Client: The target is peptidyl-tRNA hydrolase, with this sequence: MVLVARKDLKLSAGKLAVQCAHAATSCTLVATRNEKRLFERWKNNGARKICLQVDNLQSLQVIAGQAQSANLITHIVKDAGHTEIPPGTVTVLGIGPGPRRSIDAIVRELKPY

The starting minibinder is: GASEAIEEAMEIVANMSIEDLEIFAKYFEFLDEPGADISELKKYMSPEQLKRLREILREKFGIEI

Modelled complex:
């Protein structure tokens, strides 16, 4: 599982962590319901998860489009006004769980957060 | 820092039961609505589910509702 967070928003650590928890929760539930074999494989291999960064919304949307085109589990988190940023602001993209090579092909050049 | 807080949050989610994940997803979807009124959350959760949500938020995230 990979989370892609916008570095340009400069959210506090606690607020960003909650946004990441949201993305991870939504992606995990989709996997348990629709991709049970992928979920079990991911869980049995240590439930690997990493947060990566992008510099802006456009970069996040490109990654999301690539993940969607690859038929990967995706979830876009928007802030509803619980932080210092405008309501409806896209904050975090969740990808997976899914095939590691498919995910890596999309996110390999992204820096860790 | 932020990376440690993010890793902890993801680890908490990865160790949740499916039942707890469903409760947590309802909470997040509710919060993502502009102008969300927390008192309306009881319309979508049983009293037992809402109690469980409060325990998770307090114990794992330091959030009181």
């Amino acid at each position: 599982m990979v989370l892609v967070a916008r570095k340009d928003l400069k959210l506090s650590a606690g607020k960003l962590a909650v946004q990441c928890a949201h993305a991870a929760t939504s992606c995990t539930l989709v996997a348990t319901r629709n991709e049970k074999r992928l979920f079990e494989r991911w869980k049995n291999n240590g439930a690997r998860k990493i947060c990566l960064q992008v510099d802006n919304l456009q970069s996040l949307q490109v990654i999301a489009g690539q993940a969607q085109s690859a038929n990967l589990i995706t979830h876009i988190v928007k802030d509803a006004g619980h932080t210092e940023i405008p309501p409806g602001t896209v904050t975090v993209l969740g990808i997976g769980p899914g095939p590691r090579r498919s995910i890596d092909a999309i996110v390999r050049e992204l820096k860790p957060y | 820092g932020a990376s440690e807080a993010i890793e902890e949050a993801m680890e908490i989610v990865a160790n949740m039961s499916i039942e707890d994940l469903e409760i947590f997803a309802k909470y997040f979807e509710f919060l993502d609505e502009p102008g969300a009124d927390i008192s309306e959350l009881k319309k979508y959760m049983s009293p037992e589910q809402l109690k469980r949500l409060r325990e998770i938020l307090r114990e794992k995230f330091g959030i009181e509702i």

Every structure and outcome here comes from a computed prediction of the interface, with nothing measured in a lab. What does A14R/E33L do to the binder?

Consultant: It comes out behind in the prediction. In the binder's first helix, A14 rests against target K49, whereas arginine meets target A47 instead. The loop mutation E33L gives up a faint contact with target A80. Binder E11 also loses its salt bridge to K49, so a positive charge may be unwelcome beside that lysine, although the two mutations cannot be separated.

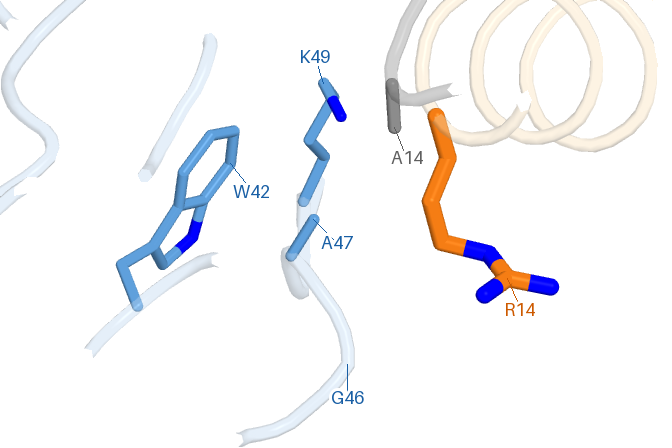
A14R near target W42, A47 and K49, with the old side chain in gray, the new one in orange and target residues in blue. Dashes in these pictures mark polar contacts in a single prediction; the description keeps to bonds found in a majority of the models.

Client: What about F61W, in the fourth helix?

Consultant: Predicted affinity falls. Tryptophan touches target A21 just as phenylalanine does, but binder E11 loses its salt bridge, and binder V13 and A14 come away from target T25 and K49, respectively. The larger ring may nudge the first helix out of place.

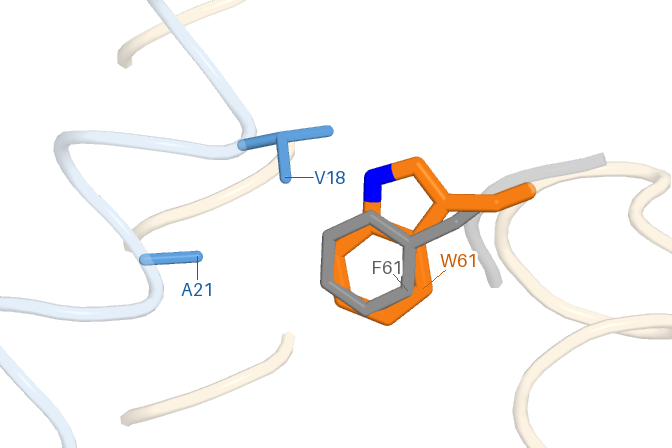
F61W beside target V18 and A21.

Client: How does M10K/D32Y fare?

Consultant: The calculation disfavors it. Binder M10 lies against target L3, K49 and I50, while lysine turns to target C51 and Y113, hydrogen bonding to the latter's backbone. In the second helix, tyrosine replaces the marginal contacts of D32 with hydrogen bonds to target H22 and the backbone of K78. The binder shifts, and its A2 and A5 leave target A13. The new bonds may not repay putting a charge in a largely nonpolar site.

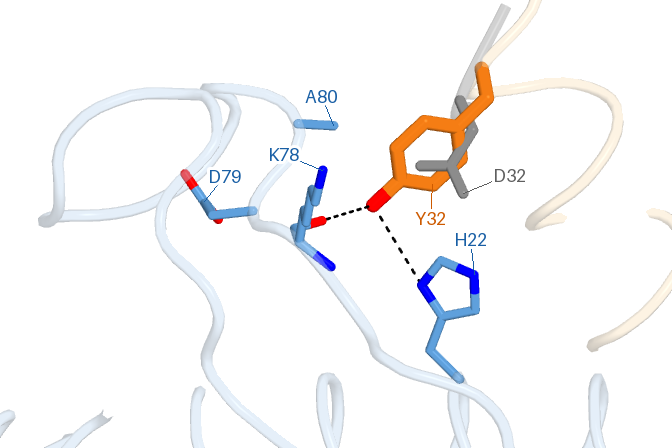
D32Y near target H22, K78 and A80, with the old binder laid onto the new pose.

Client: And L21Y/D32F, both in the second helix?

Consultant: The modelled interface deteriorates sharply. Tyrosine keeps the leucine's contacts with target T25 and T28 and adds F39, while phenylalanine settles against target Q19, H22 and A80. Meanwhile, the binder's E11 salt bridge and A14 contact with target K49 disappear. Extra bulk on one helix plausibly disturbs the seating of the other.

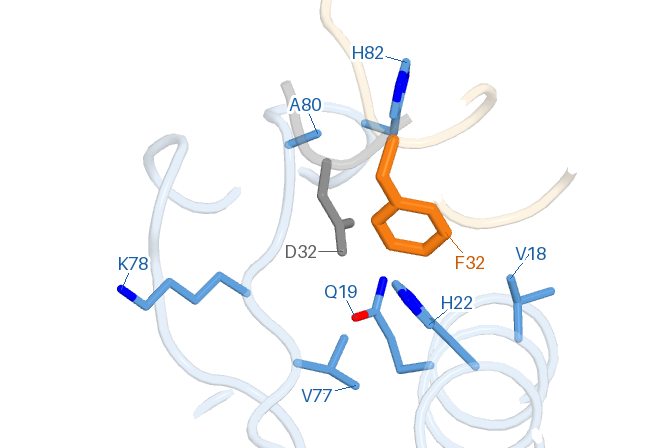
D32F among target Q19, H22, K78 and A80.

Client: What happens with A25Q?

Consultant: This mutant is favored by the calculation and becomes the baseline. Binder A25, in the second helix, only grazes target T25 and L29. Glutamine is long enough to lie along L29 and hydrogen bond to target R33. That reach probably explains the gain, even though binder F24 loosens against target T25.

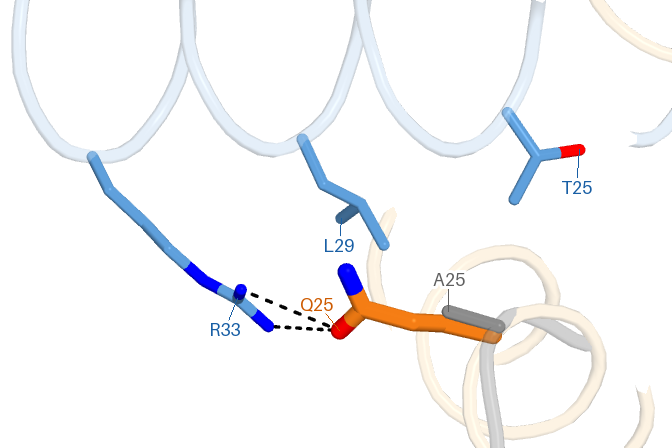
A25Q with target T25, L29 and R33.

Client: With A25Q in place, what does I6L/F28L do?

Consultant: Predicted affinity falls steeply. In the first helix, I6 fits against target L16, C20, C51 and Y113, but leucine retains only C20 and C51. In the second, F28 spans target A21, H22 and T25, and leucine reaches only H22. The binder's E11 salt bridge goes too. Both replacements are hydrophobic, which suggests that shape matters at one or both sites.

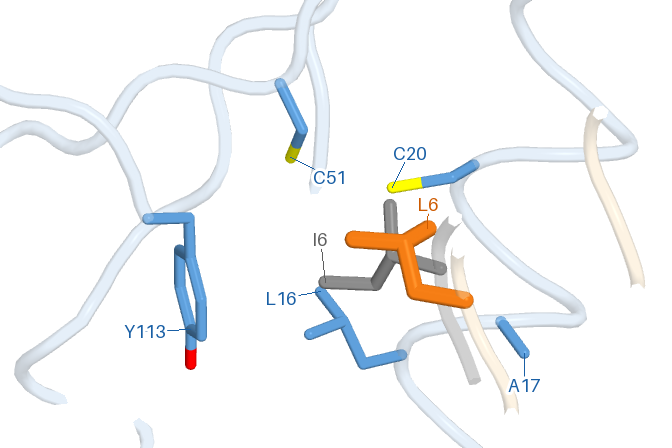
I6L beside target L16, C20, C51 and Y113.

Client: How about I18M/F28D?

Consultant: It is expected to hurt badly. Binder I18, in the second helix, sits against target T32, which methionine merely brushes. Aspartate at binder position 28 keeps target H22 and hydrogen bonds to H75, but abandons A21 and T25, and binder E11 again parts from target K49. A small charged group seems a poor substitute for the ring, though I18M may share the blame.

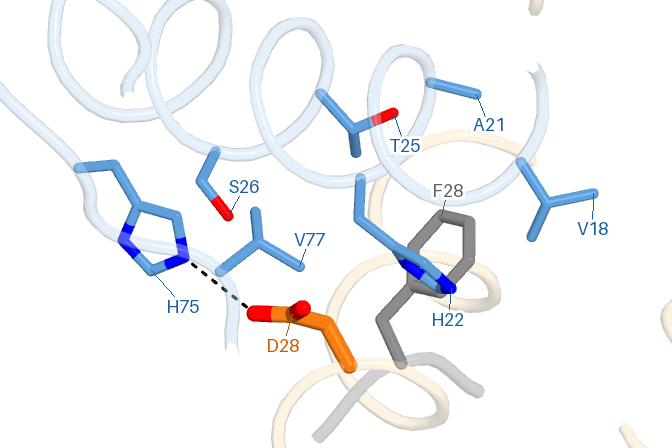
F28D near target A21, H22, T25 and H75.

Client: What is the prediction for F24M/F28A?

Consultant: It comes out far behind. In the baseline, binder F24 lightly touches target T25, and F28 covers the target helix around A21 and H22. The mutant cannot be placed on the target reliably, so there are no new contacts to interpret. Removing both neighboring rings may leave too little nonpolar surface to seat the second helix.

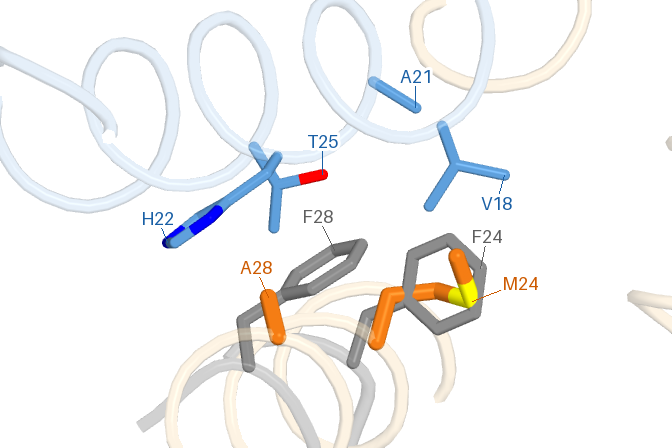
F24M/F28A with target V18, A21, H22 and T25.

Client: And F24Q/F28Y at the same positions?

Consultant: The calculation strongly disfavors it. Glutamine turns the light touch on target T25 into a hydrogen bond, and tyrosine keeps the phenylalanine's contacts with target A21, H22 and T25. The contacts therefore do not explain the result. One possibility is the cost of taking the new polar groups out of water.

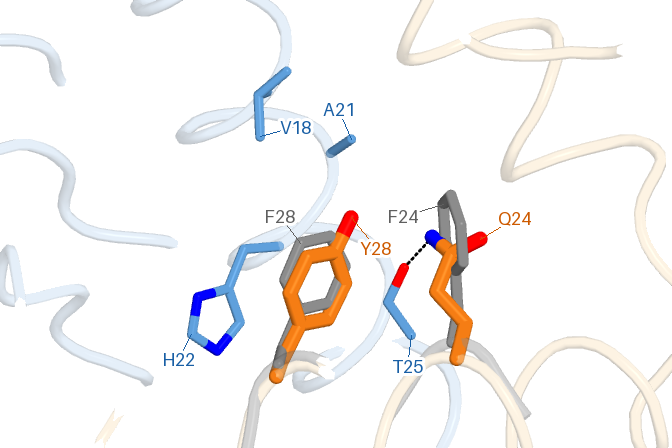
F24Q/F28Y beside target A21, H22 and T25.

Client: What does E11D/V13E do in the first helix?

Consultant: The modelled interface deteriorates severely, and no dependable binding arrangement emerges. In the baseline, binder E11 pairs with target K49, and binder V13 nestles against target A21 and A24. Aspartate keeps the charge but shortens the reach, while glutamate brings a charge to alanines that cannot complement it. Either could be responsible.

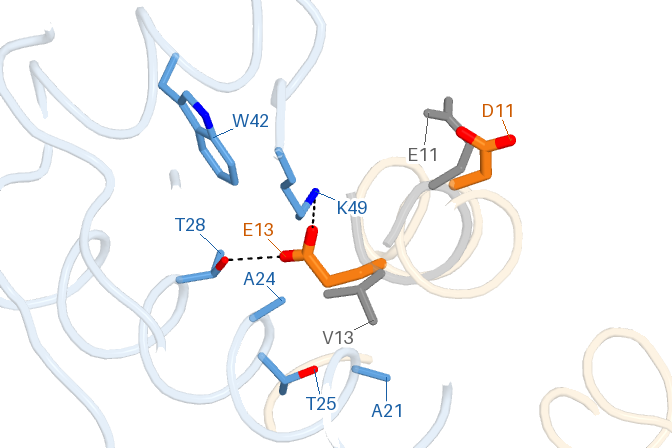
E11D/V13E with target A21, A24, T25 and K49.

Client: How does F24Y do alone?

Consultant: It is expected to hurt. Where phenylalanine only skims target T25, tyrosine presses against both A21 and T25, but binder F28 loses its own contact with T25. The rings may compete for space, or the added hydroxyl may be poorly accommodated.

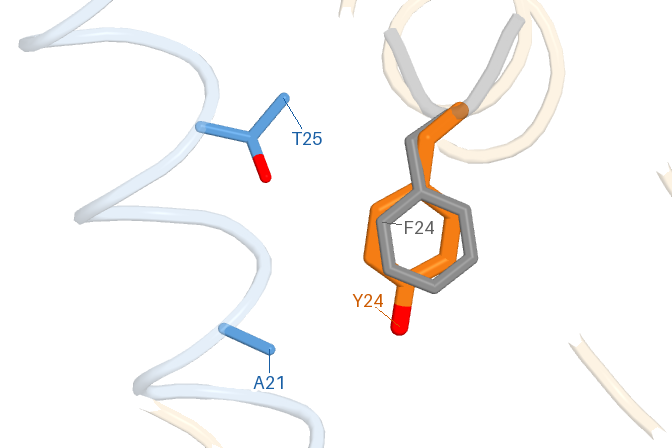
F24Y next to target A21 and T25.

Client: What about A14L?

Consultant: Predicted affinity falls. In the baseline, binder A14 touches target K49 and makes a backbone hydrogen bond to K43. Leucine keeps K49 and adds target W42, but that bond is lost. Together with the earlier mutant containing A14R, this suggests that a small side chain suits such a close approach.

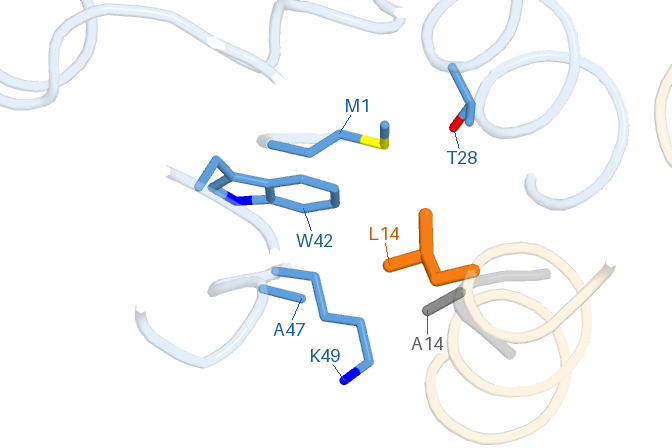
A14L near target W42, A47 and K49.

Client: What comes of pairing L21Y/F28D?

Consultant: This mutant lands far behind in the prediction. Tyrosine touches target T25, T28 and L29, as leucine does. Aspartate hydrogen bonds to target H75 but gives up the ring's contacts with A21, H22 and T25, and the binder's E11 salt bridge breaks. Losing F28 is a plausible cause, although each mutation has already appeared in another strongly disfavored pair and neither is isolated.

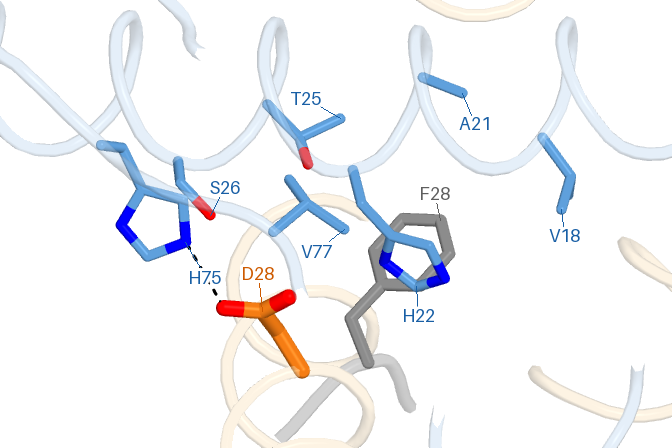
F28D with target A21, H22, T25 and H75.

Client: And S46K/K60G?

Consultant: The modelled interface improves, and both mutations join A25Q in the baseline. Neither binder position, 46 in a loop or 60 in the fourth helix, touches the target steadily before or after. Elsewhere, binder Q25 switches its hydrogen bond from target R33 to S26, and binder F24 takes over from F28 against target T25. The effect may be indirect, through the binder's fold, but the contacts give no clear explanation.

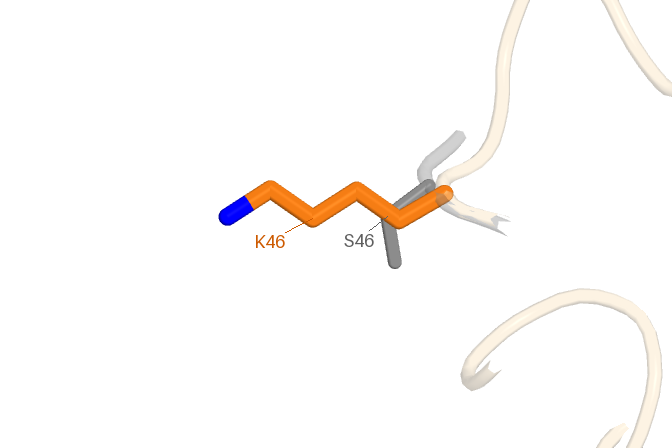
S46K, with no target residue close enough to be drawn.

Client: What does E40D do in the third helix?

Consultant: Predicted affinity is essentially unchanged, so the baseline keeps E40. Neither side chain makes a lasting contact with the target, and shortening an acid away from the interface presumably alters little.

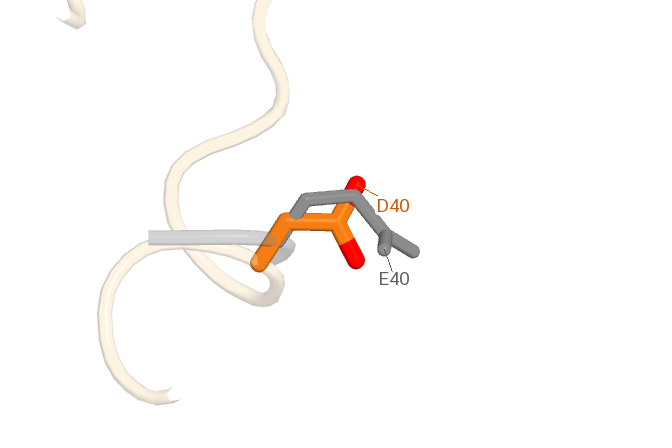
E40D, with no target residue near enough to show.

Client: How does M10L/E11V compare with the baseline?

Consultant: It is disfavored by the calculation. Leucine keeps the methionine's contacts with target L3 and K49 and exchanges I50 for C20. Valine cannot form the glutamate's salt bridge to K49 and finds no steady partner, and binder A14 loses its hold on target K43 and K49. The loss of these polar links looks like the likelier cost.

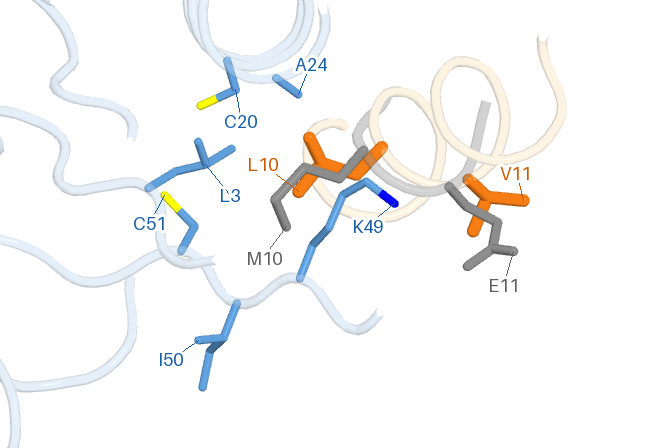
M10L/E11V among target L3, C20, K49 and I50.

Client: And M10L/L31M?

Consultant: Predicted affinity rises, making this the baseline. Binder L10 again meets target L3, C20 and K49, now with the E11 salt bridge intact. In the second helix, methionine keeps the contact of L31 with target H82 and adds a backbone hydrogen bond to it, while binder A2 gains target Y113. The comparison points to E11V as the previous mutant's liability, but does not tell us whether M10L, L31M or both supply this gain.

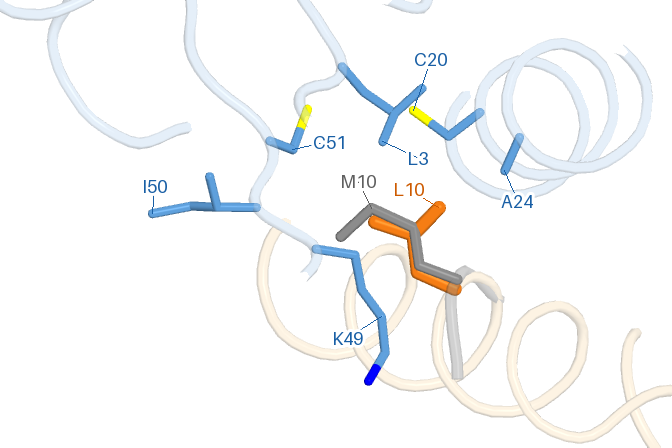
M10L beside target L3, C20, K49 and I50.

Client: What happens with L21D/Q25R?

Consultant: The modelled interface deteriorates greatly. Binder L21 lies across target T25, T28 and L29, whereas aspartate hardly reaches T25. Arginine loses the glutamine's contacts with target S26 and L29 and finds no stable replacement. The whole binder shifts, with its first helix losing contacts at target A13 and A17. Charged residues seem ill suited to this uncharged stretch, though their separate effects are unknown.

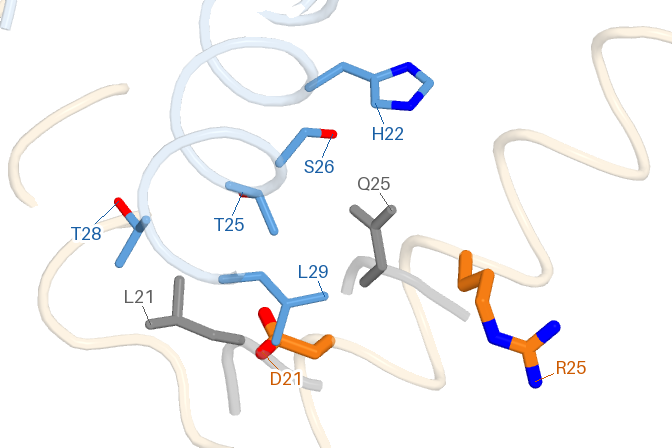
L21D/Q25R near target T25, S26, T28 and L29.

Client: Which design is best overall?

Consultant: The one carrying M10L/A25Q/L31M/S46K/K60G, which comes out far ahead of the start in the prediction and has a confidently modelled interface. Its sequence is: GASEAIEEALEIVANMSIEDLEIFQKYFEFMDEPGADISELKKYMKPEQLKRLREILREGFGIEI

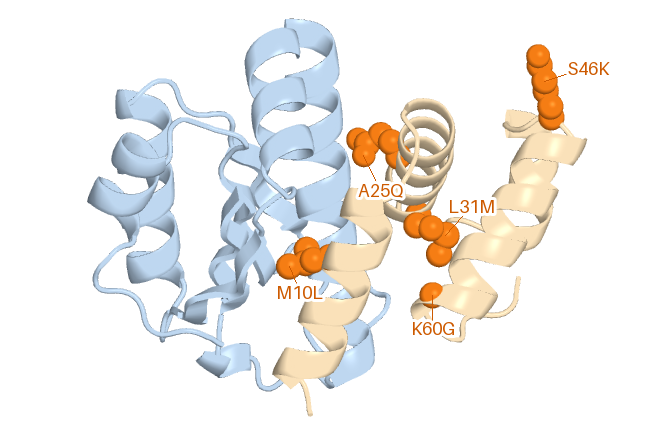
The whole final complex, with the target in pale blue, the binder in pale orange and side chains that differ from the start as orange spheres.

Client: So what does this target want from a binder?

Consultant: The predictions favor a closely fitted, mostly nonpolar face formed by the binder's first two helices. On the first, alanines at 2, 5 and 9 lie against target A13 and A17. Aliphatic I6, L10 and V13 cover the surface around target L3, C20, A24 and C51. E11 supplies an acid for target K49, and a small A14 sits where a backbone hydrogen bond to target K43 can form.

On the second helix, they favor aliphatic I18 and L21 along the target helix from T25 to T32, and phenylalanines at 24 and 28 over target A21, H22 and T25. A neutral, polar Q25 reaches target S26 and L29, and M31 meets target H82. From the fourth helix, F61 also touches target A21. Of the retained mutations, only A25Q is shown to be favored on its own.

The calculations argue against enlarging binder positions 14, 24 and 61. With less certainty, because those mutations come in pairs, they also argue against replacing F28, removing the E11 salt bridge or putting charges at binder positions 10, 13 and 21. New contacts often accompany a fall in predicted affinity, so weigh each one against what the rest of the interface gives up.